The target is a bacterial toxin of the BrnT family.

Target sequence: MQVEFDPAKDVRNIARHGVSWHSAAQFDWSSALEREDDRYDYGHRRFVALGLIAERVHVLVFTPGSHDGAVRVISLRRAEPHEARFYLGQI

Starting binder, a nanobody numbered sequentially along its chain: QVQLQESGGGLVQAGGSLRLSCAASGRTDSINPMGWFRQAPGKEREFVTAIRFIPDVANYADSVKGRFTISRDNAKNTAYLQMNSLKPEDTAVYYCAGGGAFRRYREEDFDYWGQGTQVTVSS

Predicted starting complex, target first:
Amino acid sequence: MQVEFDPAKDVRNIARHGVSWHSAAQFDWSSALEREDDRYDYGHRRFVALGLIAERVHVLVFTPGSHDGAVRVISLRRAEPHEARFYLGQI
Amino acid sequence: QVQLQESGGGLVQAGGSLRLSCAASGRTDSINPMGWFRQAPGKEREFVTAIRFIPDVANYADSVKGRFTISRDNAKNTAYLQMNSLKPEDTAVYYCAGGGAFRRYREEDFDYWGQGTQVTVSS
């Protein structure tokens, strides 16, 4: 799976949250929970997924990338405790 | 007004193959995910498979893994289910399902449903 993102935003996210968006390539889609986020007109389709990276629940916000099947990261962070509990309760 | 229309069901001998189609209408962009459930007489509807257009990932129930393959054609807003090595226990009404909530492919997690197509596998 190809992962795309703005490198400058990745640097800021690492500094703030300790999560590199390169790790989105390790996101476990087979067990992920996702939905489309259509609450606003973002000018593009936007999706939110809860899933595992290295056995930790993460929240990945993404959009279609530049090629078929590519994922462009909008946001990636570790899940808050209530989000992790929700995820674990669904699996 | 999204509508899903299944086609390709029918009667086939055990060990044979069928290909189901599910065409989506009522919107121009791809529905994510799209998939299939099935219901045998006297049983609950069960998940078979689903595919996302983004990322391009498919999930399968254990009972069909290795025999069934889901695929999609984004230009036609259509999903396909290739069913190989069919068994009598695969006999069911197959329902296309699409869209959905932030959940684990349960029946209540999908927004859109087709009317169903009968698949019958004779011994």
């Amino acid at each position: 799976m190809q992962v795309e993102f703005d490198p400058a935003k990745d640097v800021r996210n690492i500094a703030r949250h300790g999560v590199s968006w390169h790790s989105a390539a390790q996101f476990d889609w087979s067990s992920a929970l996702e939905r489309e986020d259509d609450r606003y007109d973002y000018g593009h389709r936007r999706f939110v997924a809860l899933g595992l990276i290295a056995e930790r629940v993460h929240v990945l916000v993404f959009t279609p990338g530049s090629h078929d099947g590519a994922v462009r990261v909008i946001s990636l962070r570790r899940a808050e405790p209530h989000e992790a509990r929700f995820y674990l309760g669904q699996i | 007004q999204v509508q899903l229309q299944e086609s390709g069901g029918g009667l086939v001998q055990a060990g044979g193959s069928l290909r189901l189609s599910c065409a989506a209408s009522g919107r121009t962009d791809s529905i994510n995910p799209m998939g299939w459930f099935r219901q045998a007489p006297g049983k609950e509807r069960e998940f078979v498979t689903a595919i996302r257009f983004i990322p391009d990932v498919a999930n399968y129930a254990d009972s069909v893994k290795g025999r069934f393959t889901i695929s999609r054609d984004n230009a036609k807003n259509t999903a396909y289910l290739q069913m190989n090595s069919l068994k009598p226990e695969d006999t069911a009404v197959y329902y296309c399902a699409g869209g959905g909530a932030f959940r684990r492919y349960r029946e209540e997690d999908f927004d859109y449903w087709g009317q169903g197509t009968q698949v019958t596998v004779s011994s």

All structures and effects described here come from computation, not from experiment.

## Round 1: positions 55 and 106

Q: Does the nanobody bind the target better with p.Pro55Leu and p.Arg106Thr?

A: No, it is predicted to bind far worse, so the starting design remains our template. In CDR2, Pro55 rests against the target's Met1, Trp29 and Val71, while Arg106 in CDR3 hydrogen-bonds to the target's Gln90. Leucine is bulkier and more flexible than proline, and threonine may be too short to reach Gln90. The variant has no reliably modelled complex, so both explanations are guesses.

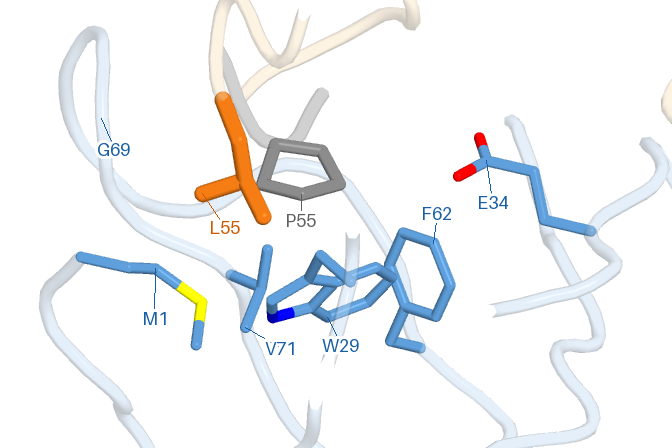
The p.Pro55Leu change near target Met1, Trp29, Phe62 and Val71, with the old side chain in gray, the new one in orange and target residues in blue. In every panel, a dashed line is a polar contact in that particular model; the text counts only contacts that most of the models share.

## Round 2: positions 100 and 103

Q: Suppose p.Gly100Asp and p.Arg103Lys go into CDR3. What happens to binding?

A: It is predicted to weaken, and the template stays. Gly100 only grazes the target's Arg35, and Arg103 brushes its Leu33 and Gln90. Such light contacts do not explain the loss, and the variant cannot be placed with confidence. Lysine keeps the positive charge, while aspartate adds a negative one and limits the backbone shapes that glycine allows.

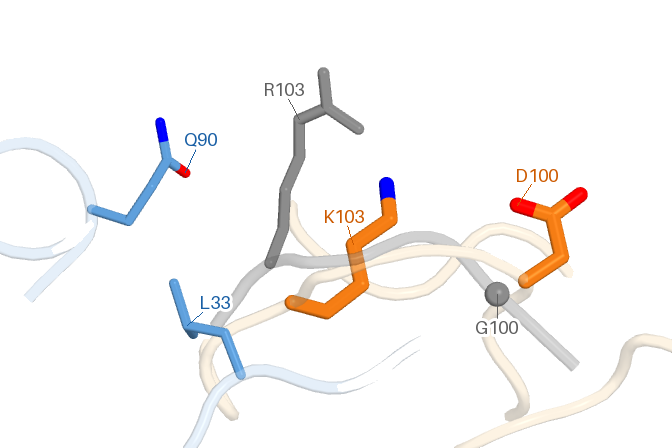
The p.Arg103Lys and p.Gly100Asp changes, with target Leu33 and Gln90.

## Round 3: position 103

Q: Real talk, is p.Arg103His bad news for binding?

A: No, the prediction is neutral, and we keep the template. Arginine's faint contact with the target's Leu33 and Gln90 gives way to an equally faint one between histidine and Ala32, Leu33 and Glu34. Nearby, the binder's Ala101 settles against the target's Arg35. This CDR3 position seems not to need a long, positively charged side chain.

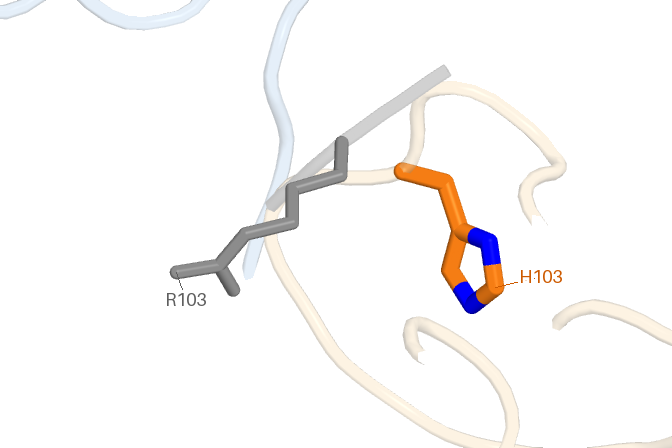
The p.Arg103His change, with the old binder laid onto the new pose and no target residue close enough to draw.

## Round 4: positions 53 and 102

Q: Is binding any better with p.Phe53Leu and p.Phe102Gly?

A: No, it is computed to be worse, and neither change is kept. Phe53 in CDR2 leans on the target's Arg45, Phe47 and Pro64. Phe102 in CDR3 covers a broad patch of the target: Leu33, Glu34, Arg35, Val48, Ala49, Leu50 and Phe86. Shrinking one side chain and deleting the other plausibly costs buried nonpolar surface, though there is no dependable pose to check.

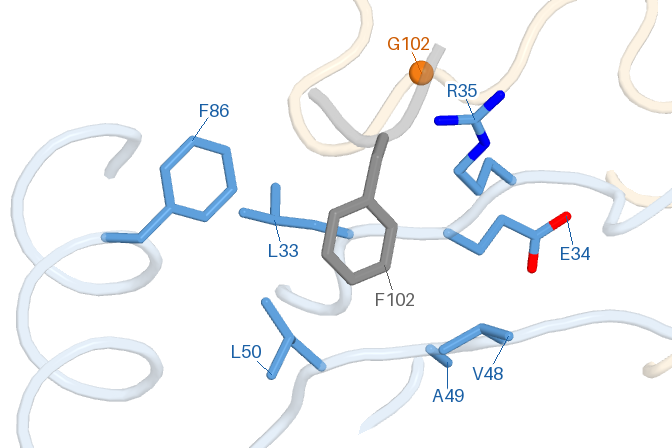
The p.Phe102Gly change laid onto the earlier pose, with target Leu33, Glu34, Arg35, Leu50 and Phe86.

## Round 5: positions 102 and 106

Q: Suppose p.Phe102Gly is paired with p.Arg106Lys. What becomes of binding?

A: It is expected to weaken, so the template holds. Glycine again leaves CDR3 with no side chain for the target patch around Leu33. Lysine keeps the charge of Arg106 but may not reproduce its hydrogen bond to the target's Gln90. The new binding geometry is uncertain, and glycine is a suspect mainly because it recurs.

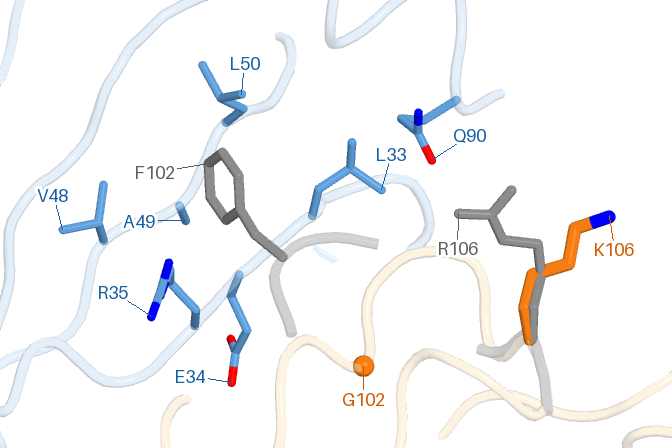
The p.Phe102Gly and p.Arg106Lys changes laid onto the earlier pose, with target Leu33, Glu34, Arg35 and Gln90.

## Round 6: positions 53 and 102

Q: Are p.Phe53Ile and p.Phe102Leu bad news for binding?

A: Yes, predicted binding suffers, and both are dropped. Each swaps a flat aromatic ring for a smaller aliphatic group, one by the target's Phe47 and Pro64, the other by its Leu33 and Leu50. No trustworthy complex emerges to show which matters. Staying hydrophobic is apparently not enough for this pair.

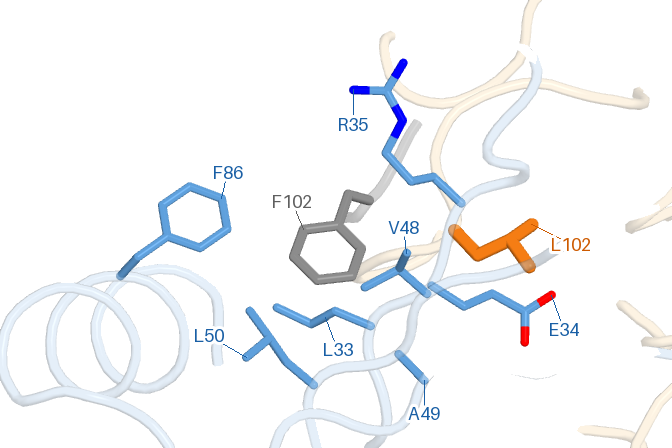
The p.Phe102Leu change laid onto the earlier pose, with target Leu33, Glu34, Arg35, Leu50 and Phe86.

## Round 7: positions 52 and 54

Q: Does the nanobody bind better with p.Arg52Trp and p.Ile54Leu in CDR2?

A: No, about the same in the prediction, so the template is unchanged. Tryptophan still lies against the target's Glu34, but gives up arginine's salt bridge to it and its hydrogen bond to the Ala32 backbone. Leu54 keeps isoleucine's contacts with the target's Phe47, Phe62, Pro64 and Val71 and adds Thr63.

Elsewhere, the binder's Ala101 and Arg103 gain hydrogen bonds to the target backbone at Glu34 and Trp29, respectively, while its Pro55, Val57 and Arg104 lose some packing. The gains and losses may simply cancel.

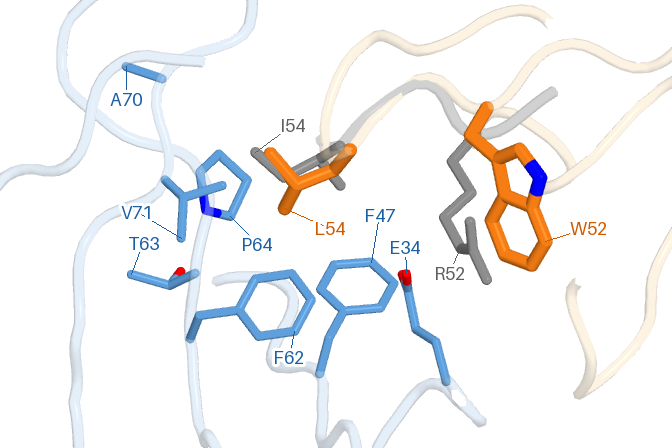
The p.Ile54Leu and p.Arg52Trp changes, with target Glu34, Phe47, Phe62, Pro64 and Val71.

## Round 8: positions 32 and 55

Q: Suppose we introduce p.Asn32Ser and p.Pro55Leu. What happens to binding?

A: It probably weakens, by this prediction, and neither is adopted. Asn32 in CDR1 hydrogen-bonds to the target's Glu34 and touches its Phe47. The shorter serine may fall short of both, and leucine may crowd the target's Met1 and Trp29. With no convincing pose, the two effects cannot be separated.

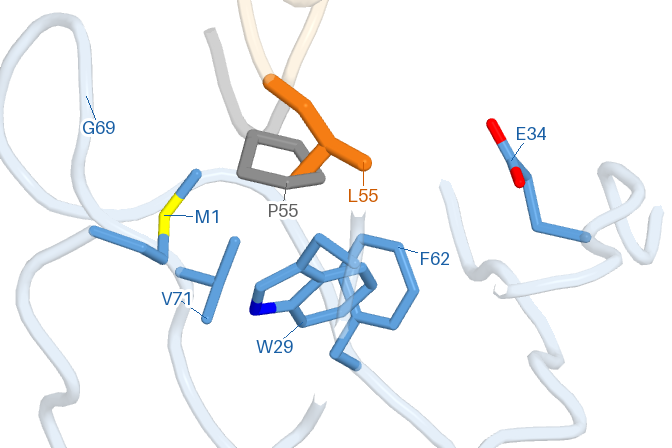
The p.Pro55Leu change, with target Met1, Trp29, Phe62 and Val71.

## Round 9: positions 55 and 104

Q: Honestly, do p.Pro55Leu and p.Arg104His spell trouble for binding?

A: Yes, computed binding drops, and the template stands. Arg104 in CDR3 lies along the target's Gln90 and Ile91, a reach that histidine may lack. The complex is again unresolved. Leucine at binder position 55 has now failed with three different partners, which suggests a poor fit without proving it.

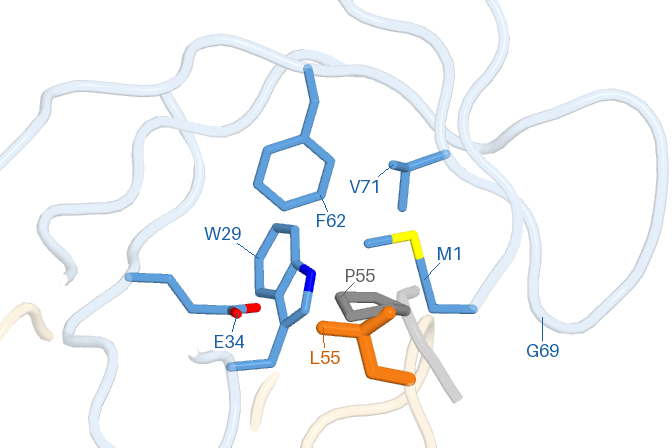
The p.Pro55Leu change beside target Met1, Trp29, Phe62 and Val71.

## Round 10: positions 30 and 56

Q: Do p.Ser30Tyr and p.Asp56Glu make for a better binder?

A: No, predicted binding is worse, so both are set aside. Ser30 in CDR1 hydrogen-bonds to the target's Arg45 through its backbone, and Asp56 in CDR2 just skims the target's Gly69. Both side chains grow, but neither old contact clearly forbids that. The variant lacks a reliable pose, and the cause stays open.

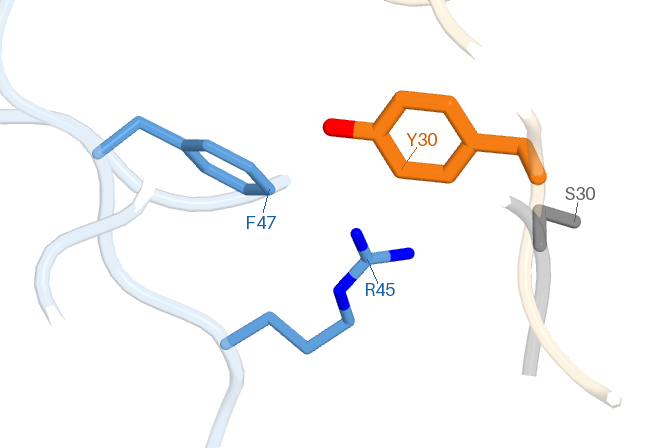
The p.Ser30Tyr change, with target Arg45 and Phe47.

## Round 11: positions 101 and 102

Q: Suppose CDR3 takes p.Ala101Gly and p.Phe102Gly. How does binding respond?

A: It is expected to weaken, and the template stays put. Ala101 makes only glancing contact with the target's Glu34 and Arg35, but the broad footprint of Phe102 goes too. The result is four glycines in a row, which probably makes the loop floppy and costly to order. No well-defined complex is found.

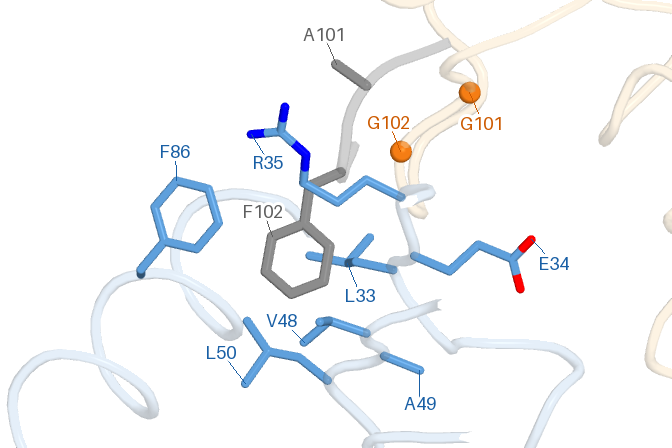
The p.Phe102Gly and p.Ala101Gly changes laid onto the earlier pose, with target Leu33, Glu34, Arg35 and Phe86.

## Round 12: position 102

Q: Real talk, is p.Phe102Ile bad news for binding?

A: No, good news: predicted binding rises, and this becomes the template. Isoleucine gives up most of phenylalanine's wide patch, but sits against the target's Glu34 and forms a backbone-to-backbone hydrogen bond with it. The binder's Arg52 gains contact with the target's Trp29, while its Ile54 lets go of Phe47.

Isoleucine branches at its beta carbon and favors an extended backbone, which may help CDR3 pair with the target strand carrying Glu34. Glycine and leucine lack that branch, though neither has been tried alone.

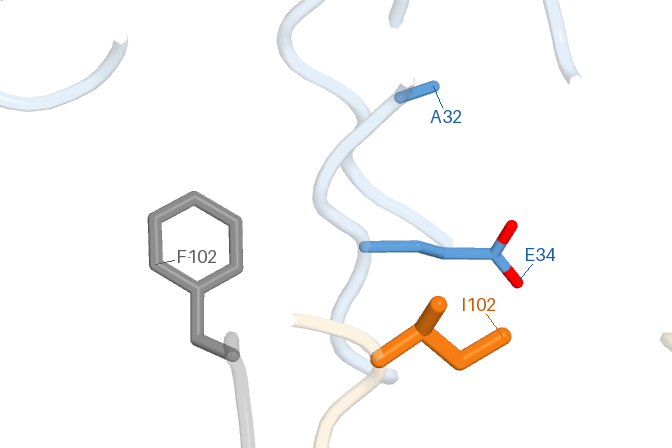
The p.Phe102Ile change, with the old binder laid onto the new pose, beside target Ala32 and Glu34.

## Round 13: positions 33 and 102

Q: Does the new template bind better with p.Pro33Ile and p.Ile102Phe?

A: No, far worse in the prediction, so Pro33 and Ile102 stay. The restored phenylalanine touches the target's Leu33, and the backbone bond to Glu34 is gone. The whole pose shifts: the binder's Asp29 loses its salt bridge to the target's Arg45, and framework Arg72 gains one to the target's Asp68.

Neither residue at position 33 in CDR1 makes lasting contact with the target. Yet the drop exceeds what undoing round 12 would suggest, so the proline may help shape its loop.

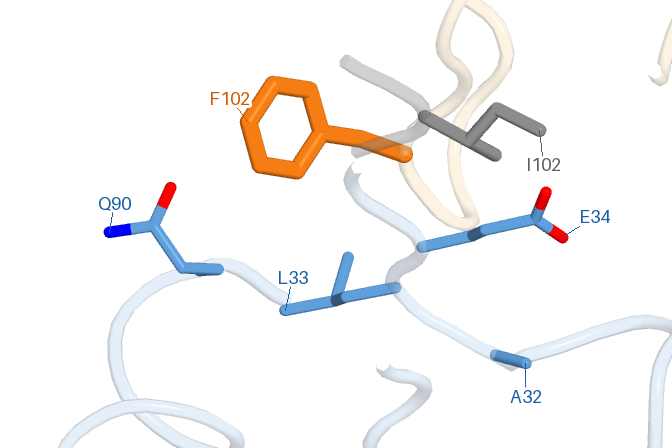
The p.Ile102Phe change, with target Ala32, Leu33, Glu34 and Gln90.

## Round 14: positions 32 and 104

Q: Suppose p.Asn32Met and p.Arg104Gln are introduced. What happens to binding?

A: It is predicted to weaken sharply, and both are discarded. Methionine cannot donate the hydrogen bond that Asn32 makes to the target's Glu34. In this template, Arg104 hydrogen-bonds to the backbone of the target's Gln90 and Ile91, and glutamine is shorter and uncharged. Two polar anchors are probably lost together, although no credible pose confirms it.

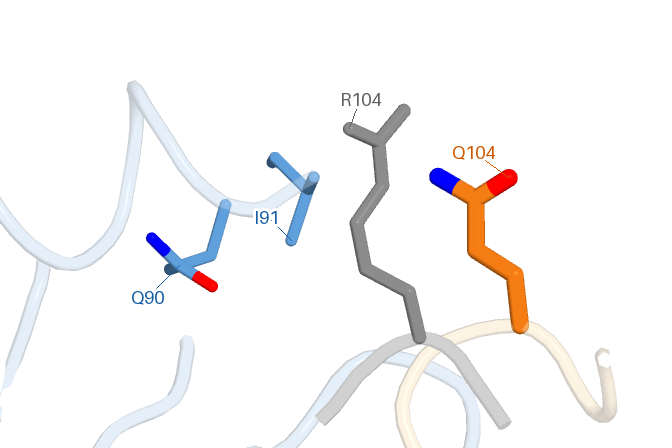
The p.Arg104Gln change, with target Gln90 and Ile91.

## Round 15: position 57

Q: Is p.Val57Glu bad news for binding?

A: Yes, predicted binding suffers badly, and valine stays. Val57 in CDR2 nestles against the target's Trp29. The variant cannot be positioned reliably, but this lone change is clearly responsible. The likely reason is that a charged carboxylate is costly to pull out of water and press against a tryptophan ring.

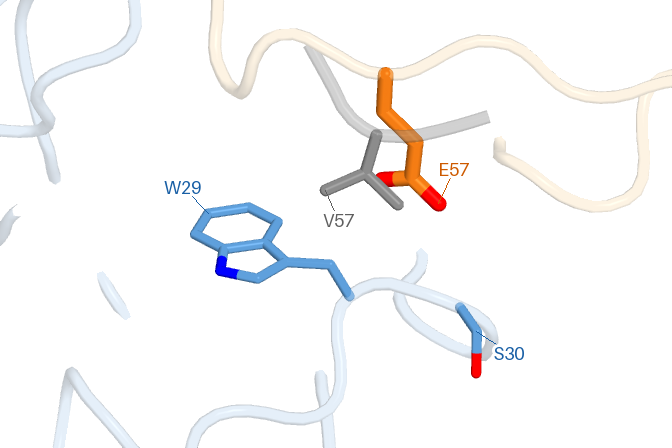
The p.Val57Glu change, with target Trp29 and Ser30.

## Round 16: positions 30 and 52

Q: Is binding better with p.Ser30Glu and p.Arg52Asn?

A: No, it is computed to be far worse, and the template is kept. Arg52 now touches the target's Trp29, hydrogen-bonds to the backbone of Trp29 and Ala32, and forms a salt bridge with Glu34. Tryptophan was tolerated here in round 7, so asparagine may lack bulk as much as charge. Glutamate might also disturb the backbone bond from Ser30 to the target's Arg45. No firm pose settles the matter.

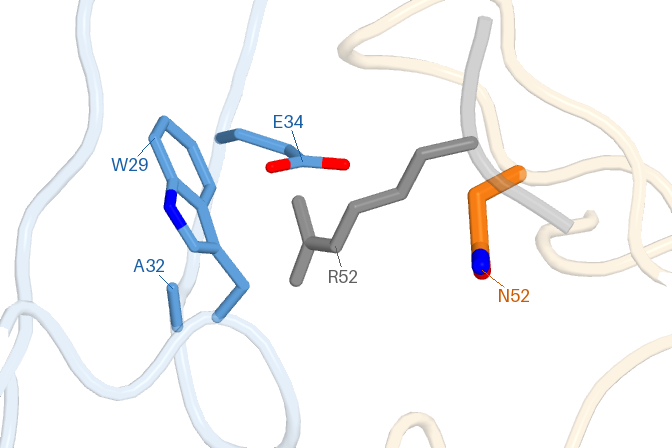
The p.Arg52Asn change, with target Trp29, Ala32 and Glu34.

## Round 17: positions 30 and 55

Q: Suppose the binder gets p.Ser30His and p.Pro55Val. What happens to binding?

A: It is predicted to improve, and both changes join the template. His30 keeps the backbone hydrogen bond to the target's Arg45. Val55 retains proline's contacts with the target's Met1 and Trp29, though not Val71, and its compact shape may fit where leucine seemed not to.

The binder's Asp29 is no longer close to the like-charged target Glu36. Its Arg52 and Ile54 gain packing with the target's Ala32 and Phe47, respectively, while Phe53 leaves Arg45 and Phe47. Either change could be behind the improvement.

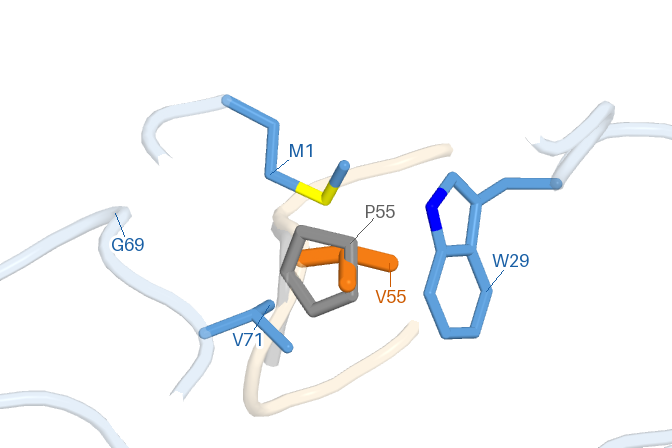
The p.Pro55Val change, with target Met1, Trp29, Gly69 and Val71.

## Round 18: positions 100 and 101

Q: Real talk, are p.Gly100Pro and p.Ala101Ile bad news for binding?

A: No, computed binding rises, and both are carried forward. Ile101 presses against the target's Arg35, which alanine only grazed. Pro100, like the glycine before it, has no persistent target contact but may stiffen CDR3. The credit cannot be divided between them.

The backbone bond to the target's Arg45 passes from the binder's His30 to Asp29, and Val55 reaches the target's Phe62. On the other side, Arg52 and Ile54 lose packing with the target's Trp29 and Pro64, respectively, and the binder's Asp56 comes near the like-charged target Asp68.

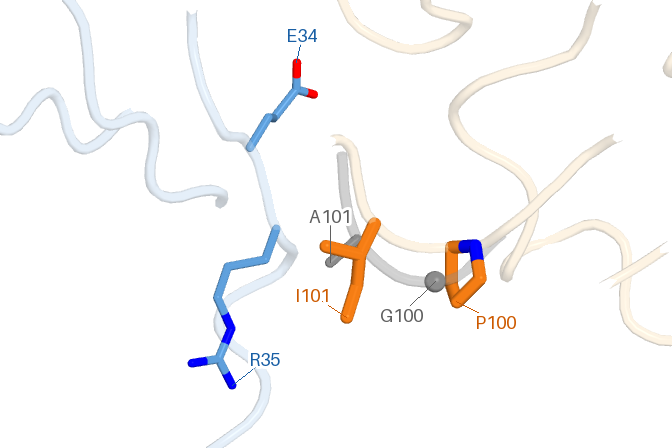
The p.Ala101Ile and p.Gly100Pro changes, with target Glu34 and Arg35.

## What the target wants

The best design combines p.Ser30His, p.Pro55Val, p.Gly100Pro, p.Ala101Ile and p.Phe102Ile. It has a confidently modelled interface and is predicted to bind far better than the starting nanobody.

Final sequence: QVQLQESGGGLVQAGGSLRLSCAASGRTDHINPMGWFRQAPGKEREFVTAIRFIVDVANYADSVKGRFTISRDNAKNTAYLQMNSLKPEDTAVYYCAGGPIIRRYREEDFDYWGQGTQVTVSS

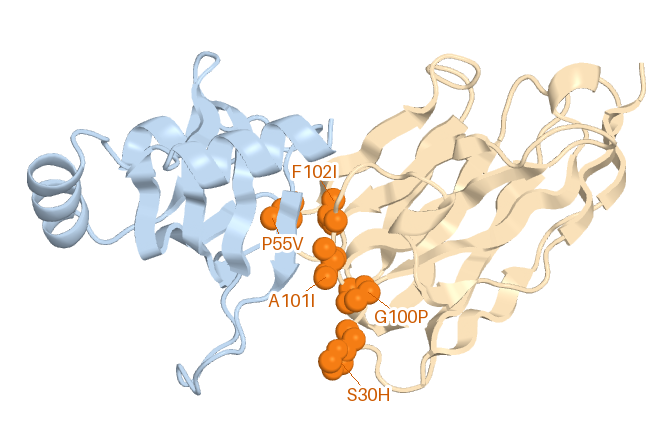
The whole final complex, with the target in pale blue, the binder in pale orange and side chains that differ from the start as orange spheres.

The predictions favor a binder that engages the target strand around Glu34 from all three loops. Asn32 hydrogen-bonds to that glutamate, Arg52 forms a salt bridge with it, and Ile102 pairs with its backbone, while Ile101 covers the neighboring target Arg35. Beta-branched side chains appear to suit this part of CDR3 better than glycine, and at position 102 better than a larger aromatic ring.

In CDR2, they favor compact nonpolar residues at 54, 55 and 57, facing the target's Met1, Trp29, Phe47, Phe62 and Val71. A long hydrogen-bond donor at binder position 104 reaches the target backbone at Ser31, Tyr87 and Gln90. Further support comes from the binder's Asp29, Asn59 and Arg72, which meet the target's Arg45, Ser30 and Asp68, respectively. Binder position 103 looks more forgiving.

The clearest thing to avoid is a negative charge at binder position 57. The predictions also lean against leucine at 55, glycine at 102, a small residue at 52, and replacing Asn32, Pro33 or Arg104, although each of those warnings rests on changes made in pairs.